Student: The target is CRISPR-associated endoribonuclease Cas2.

Target sequence: MFVLVTYDVNITSPLGQNRLRQVAKTCLNYGKRVQNSVFECVLTEAQFVLLKDKLSEIISQSDDSICFYKLGNNWKRHVERIGKDTSVDVTDVLIL

Starting antibody Fv: VH: EVQLVESGGDLVKPGGSLKLSCAASRFTVRSYTMSWVRQTPDKRLEWVATIISTSKKTYYPDSVKGRFTISRDNAKNTLYLQMSSLRSEDTAMYYCARNDGIAMDYWGQGTSVTVSS VL: DVVMTQTPLSLPVSLGDQASISCRSSQSLQNPYGINFLHWYLQKPGQSPKVLMYKASNRASGVSDRFSGSGSGTDFTLKISRVEAEDLGVYFCSQSLDIQTTFGAGTKLELK

Predicted starting complex, target first:
């Protein structure tokens, strides 16, 4: 399944900055970053359960927001890009 | 550093019951998906239970479904495995393990369960 | 279920040898981004398993660069460039496509 993960983490504190890093690190296990706060992930149903669970524990329920967009098998025809291609094939050593 | 300490393993007769405990330190059990994995005498590893952190959903293989129950006590920071209707094939070293979002990053030392008449 | 097959089951070595361990899965572990959901664990004698490699080729924290992982899809290899005494034990591969985690039978790395 294809899932677009978008998030808005409150980074006004060092704890928020750490949560932001952990969200990105978690999403990198299953996909690629396509914008600063947007990941494309391709998952099994079981992997999606684990991803949602991990992200729910990382974020502040009161300060942060995450959306999961489940886009089906033909997702590429529904995605258009204009401007700089910000999708990055990052190594495991790249920490944001 | 993260530590997991299992206890409660024993010698039991077929059809018996046993409750295993896993005391966690330096992380909260509530915040992680947790699993039990057993190592049989032939040294093979078999997953036997998982509890999802936020949803509290539990998962089991068919080999133990209906006989084993994973649970946790967040106040005691402890994971449990309740085993019933034990069979000789349940003889194993039982490990608790933490899931880091993709793999089991920390395992306890194990507790030994022997089911024999 | 995803069946994981390891070869060899026993691998006798001398210290300083290069070692190579194979793992095959009954179905592809790779997603469209080239991420392989295969992991390696090492169980040293008298110890519990410890994660060694993530996603086929990524070393866990504190793992020597003598270890390297390769492969994709259904065929994976773990290599040790120079075996040291601390590397002895049983190596397991596993998959993370499903809640039902499955493991290979293990490869025992032991002295000749």
């Amino acid at each position: 399944m294809f899932v677009l993960v978008t998030y808005d983490v409150n980074i006004t504190s060092p704890l928020g900055q750490n949560r932001l890093r952990q969200v990105a690190k978690t999403c990198l296990n299953y996909g690629k970053r396509v914008q600063n706060s947007v990941f494309e992930c391709v998952l099994t149903e079981a992997q999606f359960v684990l991803l949602k669970d991990k992200l729910s524990e990382i974020i502040s329920q009161s300060d942060d927001s995450i959306c999961f967009y489940k886009l089906g098998n033909n997702w590429k025809r529904h995605v258009e890009r204009i401007g700089k291609d910000t999708s990055v094939d990052v190594t495991d050593v790249l920490i944001l | 550093e993260v530590q997991l300490v299992e206890s409660g393993g024993d010698l039991v007769k077929p059809g018996g019951s046993l409750k295993l405990s896993c005391a966690a330190s330096r992380f909260t059990v509530r915040s992680y998906t947790m699993s039990w994995v057993r190592q049989t005498p032939d040294k093979r590893l078999e997953w036997v239970a998982t509890i999802i952190s936020t949803s509290k959903k539990t998962y089991y293989p068919d080999s133990v479904k209906g006989r084993f129950t994973i649970s946790r006590d967040n106040a005691k920071n402890t994971l449990y495995l309740q085993m019933s209707s034990l069979r000789s094939e349940d003889t194993a070293m039982y490990y608790c393990a933490r899931n880091d979002g993709i793999a089991m990053d920390y395992w306890g030392q194990g507790t030994s369960v022997t089911v024999s008449s | 279920d995803v069946v994981m097959t390891q070869t060899p089951l026993s691998l006798p070595v001398s210290l300083g040898d290069q070692a190579s361990i194979s793992c095959r899965s009954s179905q592809s572990l790779q997603n469209p981004y080239g991420i392989n959901f295969l992991h390696w664990y090492l169980q040293k004698p008298g110890q519990s398993p410890k994660v060694l490699m993530y996603k086929a080729s990524n070393r866990a924290s504190g793992v020597s660069d003598r270890f390297s992982g390769s492969g994709s899809g259904t065929d994976f290899t773990l290599k040790i460039s120079r075996v040291e005494a601390e590397d002895l034990g049983v190596y397991f591969c596993s998959q993370s496509l499903d809640i039902q985690t499955t493991f290979g039978a293990g490869t025992k790395l032991e002295l000749k």

Tutor: Every structure and binding outcome here is computed, not measured.

Student: Numbering each chain sequentially, with light-chain Y to I at position 33 and N to K at 58, is binding tightened or loosened?

Tutor: Seemingly neither, by prediction, so the start remains our baseline. Isoleucine still touches target G31, K32 and V42, but gives up tyrosine's hydrogen bond to E40 and packing against C41 and W75. Position 58 has no steady contact either way. The contacts don't explain why these losses cost so little.

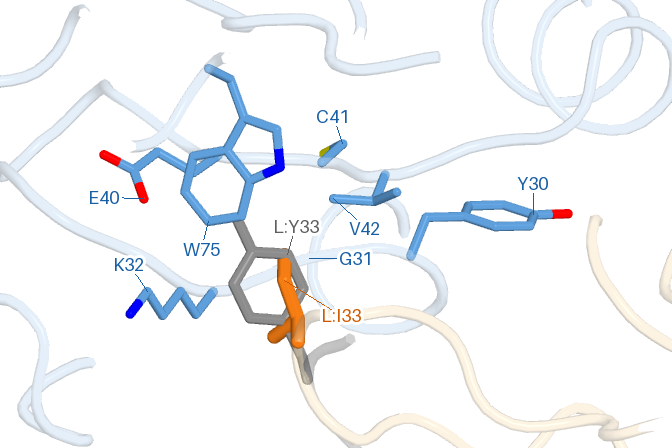
Light-chain Y to I at 33 near target K32, E40 and V42, with the old side chain gray, the new orange and the target blue. Each close-up shows one of several predicted models, with close polar atoms joined by dashes; the text counts only contacts that most of the models share.

Student: Good or bad for binding: heavy-chain D to Y at position 100 with light-chain P to I at 32?

Tutor: Very bad, in the predictions, and the baseline stays. D100 grazes target K54 and P32 rests against target V42, but the mutant cannot be placed reliably, so neither mutation can be singled out.

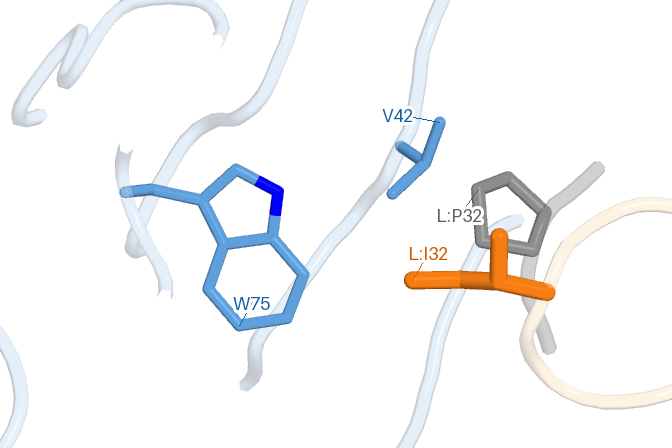
Light-chain P to I at 32 near target V42 and W75.

Student: Would heavy-chain S to I at position 53 with light-chain N to D at 31 help or hurt?

Tutor: Hurt badly, as modelled, so both are dropped. S53 hydrogen-bonds to target D53 and E57, and N31 to the backbone of target Y30 and V42. Both new side chains lack a hydrogen-bond donor, which may matter, but the mutant's placement is too uncertain to tell.

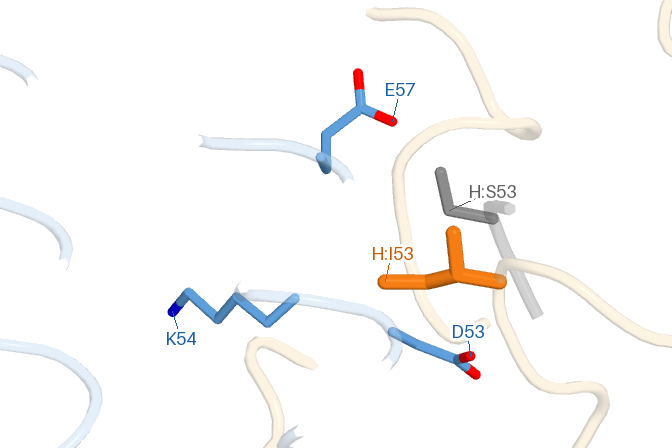
Heavy-chain S to I at 53 near target D53, K54 and E57.

Student: Does heavy-chain I to S at position 52 with light-chain F to Y at 37 bind more tightly or more loosely than the baseline?

Tutor: More tightly, by prediction, making this the new baseline. Position 52 trades packing against target V49 and D53 for a hydrogen bond to D53. Position 37 trades packing against target Y30 and Q47 for one to the N29 backbone. Both hydroxyls find polar partners, so either could contribute.

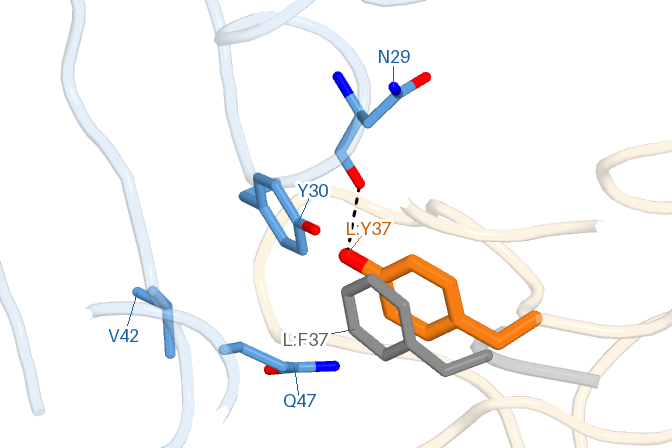
Light-chain F to Y at 37 near target N29, Y30 and Q47.

Student: True or false: heavy-chain S to Y at position 31, T to I at 33 and G to D at 101 would outperform the baseline.

Tutor: True, as computed, and all three carry forward. Y31 lies against target E57, replacing a backbone hydrogen bond to target K54. I33 keeps the contact with target L50, now with a wholly nonpolar side chain. D101 exchanges a backbone bond to target Y30 for a hydrogen bond to N29 and a salt bridge with K54. Each plausibly helps, but none is tested alone.

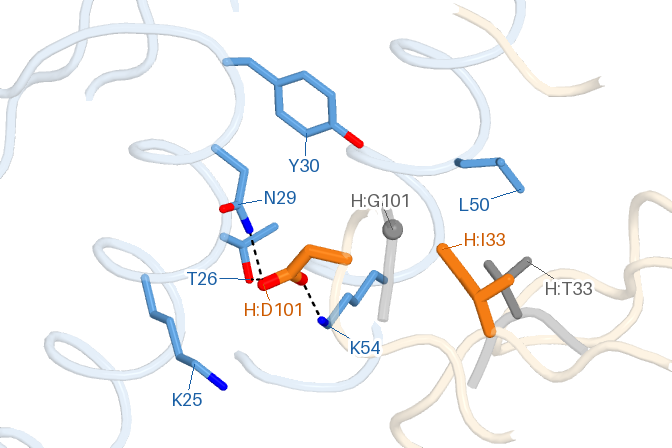
Heavy-chain G to D at 101 and T to I at 33 near target N29, L50 and K54.

Student: With heavy-chain T to A at position 54 and A to V at 103, is binding tightened or loosened?

Tutor: Tightened, by the look of the prediction, so both stay. Alanine loses threonine's side-chain hydrogen bond to target D53 but keeps the backbone one, while position 103 has no steady contact. The gain may be indirect, since heavy-chain K56 now meets target D53 and heavy-chain Y59 meets target A46.

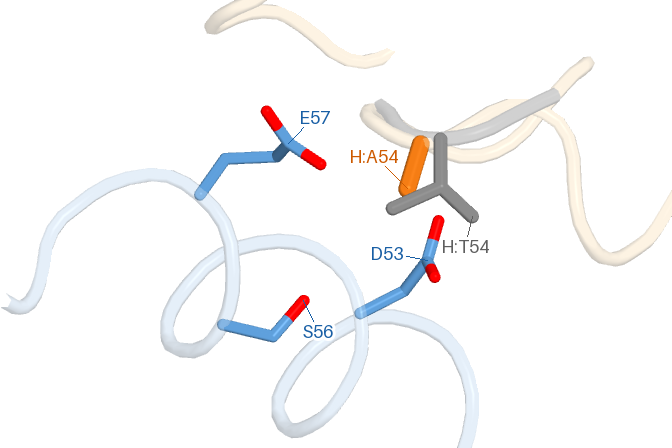
Heavy-chain T to A at 54 near target D53 and E57.

Student: Good or bad: heavy-chain R to W at position 30 and Y to N at 31?

Tutor: Bad, as modelled, so neither is kept. R30 forms a salt bridge with target E57 and Y31 leans on it, whereas both replacements only brush it. Losing that hold probably explains the decline.

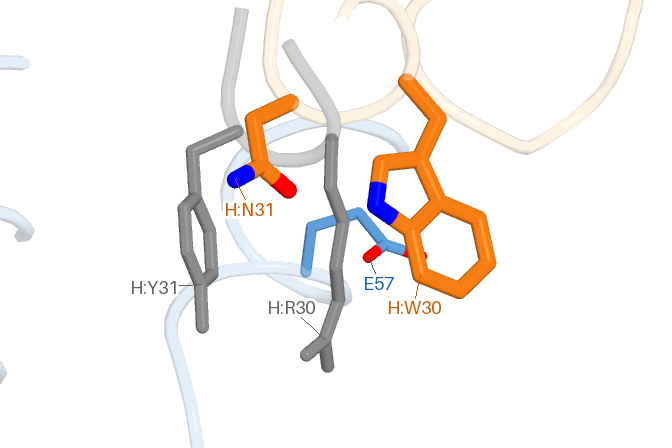
Heavy-chain R to W at 30 and Y to N at 31 near target E57.

Student: Would heavy-chain S to F at position 52 with light-chain L to V at 97 help or hurt?

Tutor: Hurt greatly, by prediction, and the baseline holds. V97 preserves the backbone hydrogen bond to target Q47. F52 presses against target V49, L50 and D53 but loses serine's hydrogen bond to D53. A bulky nonpolar ring beside that carboxylate seems the likelier cause.

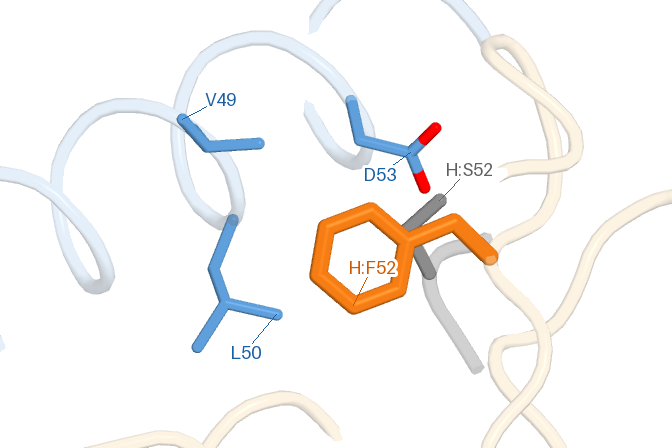
Heavy-chain S to F at 52 near target V49, L50 and D53.

Student: Does heavy-chain V to I at position 29, A to S at 54 and D to E at 100 give tighter or looser binding?

Tutor: Neither; it is predicted to bind about as well, so the baseline is unchanged. S54 adds a hydrogen bond to target D53, and E100 keeps the salt bridge with target K25 while adding packing. Position 29 makes no steady contact. Heavy-chain K56 leaves target D53, perhaps offsetting the additions.

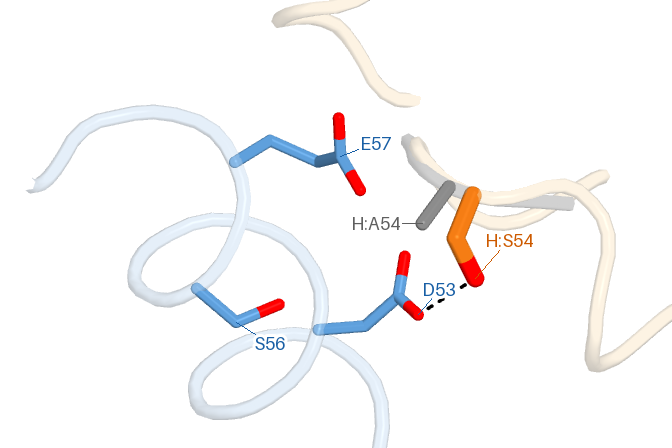
Heavy-chain A to S at 54 near target D53 and E57.

Student: True or false: just heavy-chain V to I at position 29 and D to E at 100 would outperform the baseline.

Tutor: True, in the predictions, and this becomes the baseline. The longer glutamate again lies against target K25, while heavy-chain R30 gains contacts with target E57 and heavy-chain Y31 reaches target I58. I29 could act indirectly. The previous mutant differs only by S54, which apparently cancels the benefit in that setting.

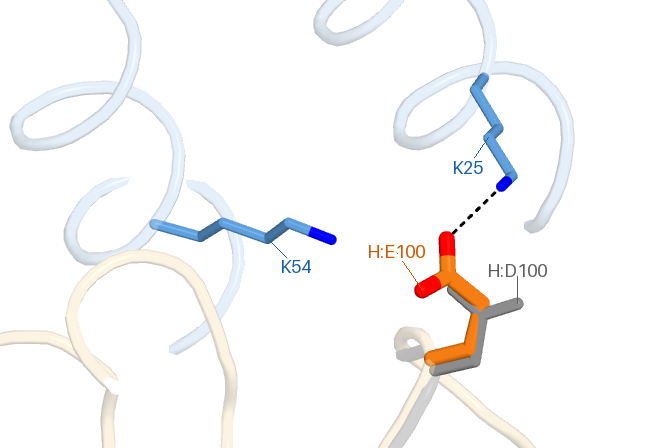
Heavy-chain D to E at 100 near target K25 and K54.

Student: With heavy-chain I to V at position 33 and light-chain Y to F at 33, is binding tightened or loosened?

Tutor: Seemingly neither, as computed, so we keep the baseline. Valine still touches target L50. Phenylalanine loses the hydrogen bond to target E40 but still covers G31, K32 and V42 and adds C41 and W75, suggesting the hydroxyl is dispensable.

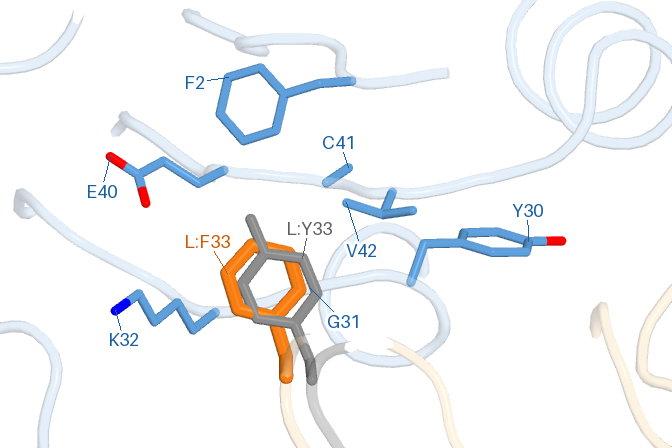
Light-chain Y to F at 33 near target K32, E40 and V42.

Student: Good or bad: heavy-chain I to L at position 33, S to D at 55 and Y to S at 59?

Tutor: Very bad, by prediction, and all are discarded. L33 retains target L50, but S59 loses tyrosine's packing against target A46 and L50. D55, like serine, only skims target D53, yet brings a like charge. Lost packing and repulsion are both plausible causes.

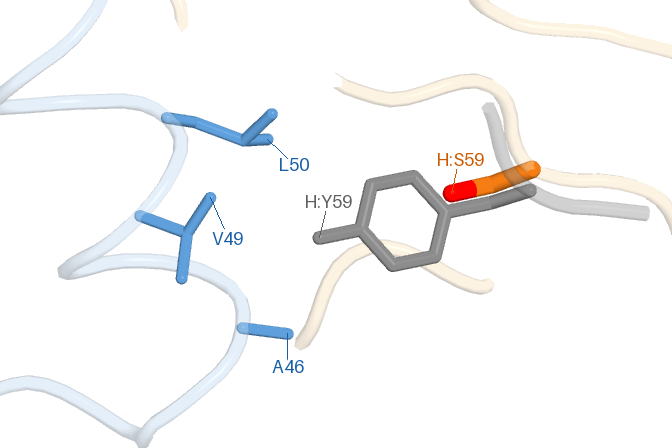
Heavy-chain Y to S at 59 near target A46, V49 and L50.

Student: Would heavy-chain R to K at position 30 and S to E at 52 help or hurt?

Tutor: Hurt severely, as modelled, so the baseline stands. Though still positive, lysine loses arginine's salt bridge and hydrogen bond with target E57. E52 touches target L50 but replaces a hydrogen bond to target D53 with a nearby negative charge, probably repelling it.

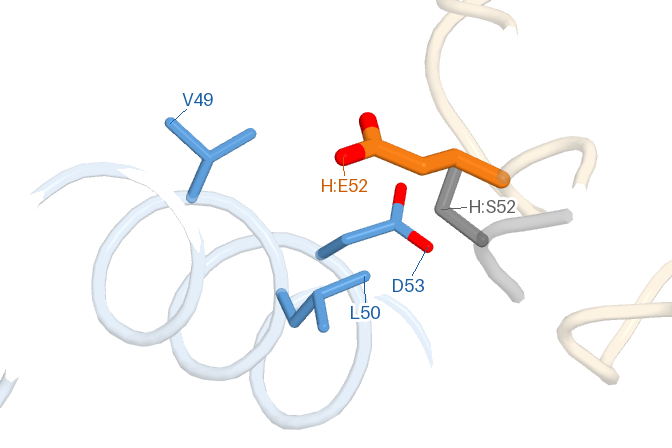
Heavy-chain S to E at 52 near target L50 and D53.

Student: Is binding tighter or looser with heavy-chain S to I at position 53 and K to F at 56, plus light-chain D to I at 98?

Tutor: Far looser, by prediction, so none carries forward. I53 keeps its backbone bond to target D53 and adds contact with E57. However, F56 loses lysine's contact with target D53, and I98 loses aspartate's hydrogen bond and packing with target T44. These polar sites may suit hydrophobic replacements poorly.

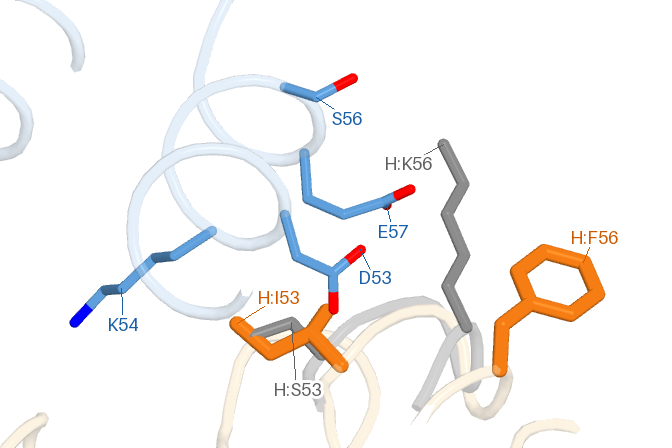
Heavy-chain S to I at 53 and K to F at 56 near target D53, K54 and E57.

Student: True or false: heavy-chain A to S at position 54 and K to A at 57 would outperform the baseline.

Tutor: True, as computed, and both are adopted. S54 adds its hydrogen bond to target D53, this time without heavy-chain K56 losing contact. A57 gives up most of lysine's contact with target V49. Since S54 brings no gain earlier, the benefit may come from removing the lysine or from the pairing.

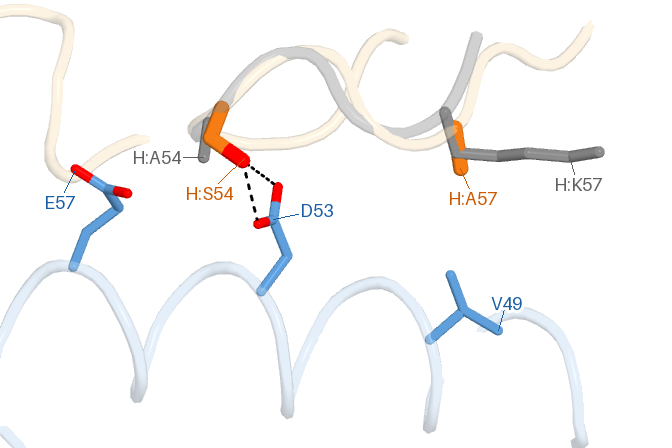
Heavy-chain A to S at 54 and K to A at 57 near target V49, D53 and E57.

Student: With heavy-chain Y to N at position 59 and light-chain G to K at 34, is binding tightened or loosened?

Tutor: Seemingly neither, in the predictions, and the baseline remains. N59 only grazes target A46 and L50, where tyrosine nestles, and position 34 makes no steady contact either way. So losing this ring may not alone explain the earlier mutant with S59.

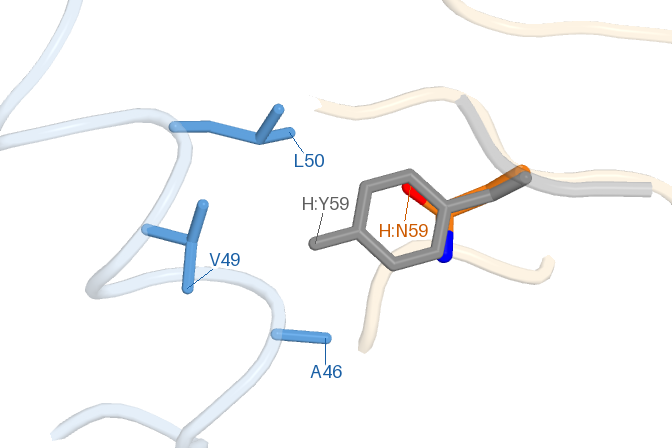
Heavy-chain Y to N at 59 near target A46 and L50.

Student: Which design is best overall?

Tutor: The current baseline, which has a confidently modelled interface and is predicted to bind far better than the start.

Final sequence: VH: EVQLVESGGDLVKPGGSLKLSCAASRFTIRYYIMSWVRQTPDKRLEWVATISSSSKATYYPDSVKGRFTISRDNAKNTLYLQMSSLRSEDTAMYYCARNEDIVMDYWGQGTSVTVSS VL: DVVMTQTPLSLPVSLGDQASISCRSSQSLQNPYGINYLHWYLQKPGQSPKVLMYKASNRASGVSDRFSGSGSGTDFTLKISRVEAEDLGVYFCSQSLDIQTTFGAGTKLELK

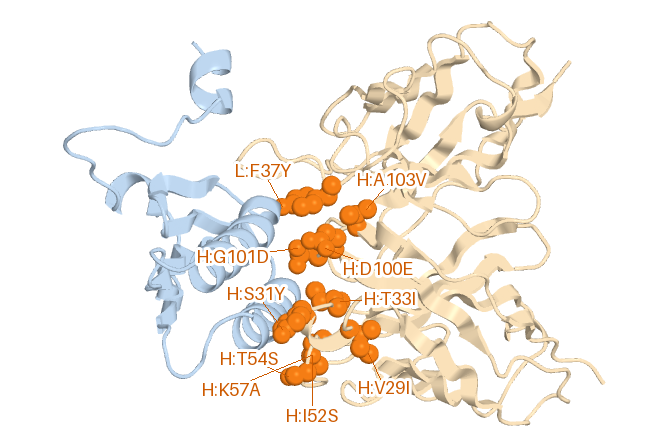
The final complex, with the target pale blue, the binder pale orange and side chains that differ from the start as orange spheres.

Student: What does this target want from a binder?

Tutor: On the heavy chain, the predictions favor R30 and Y31 against target E57, small residues at 52 to 54 that hydrogen-bond to target D53, and K56 alongside. They favor acidic E100 and D101 opposite target K25 and K54, and isoleucine or valine at 33 against target L50.

On the light chain, they favor hydrogen bonds from N31, Y37 and D98 to target Y30, N29 and T44 respectively, with an aromatic or aliphatic residue at 33 over target G31, K32 and V42.

They disfavor bulk or negative charge at heavy-chain 52, a weaker hold on target E57, and hydrophobic replacements at heavy-chain 56 and light-chain 98. Because the mutations come in groups, these single-position preferences remain inferences.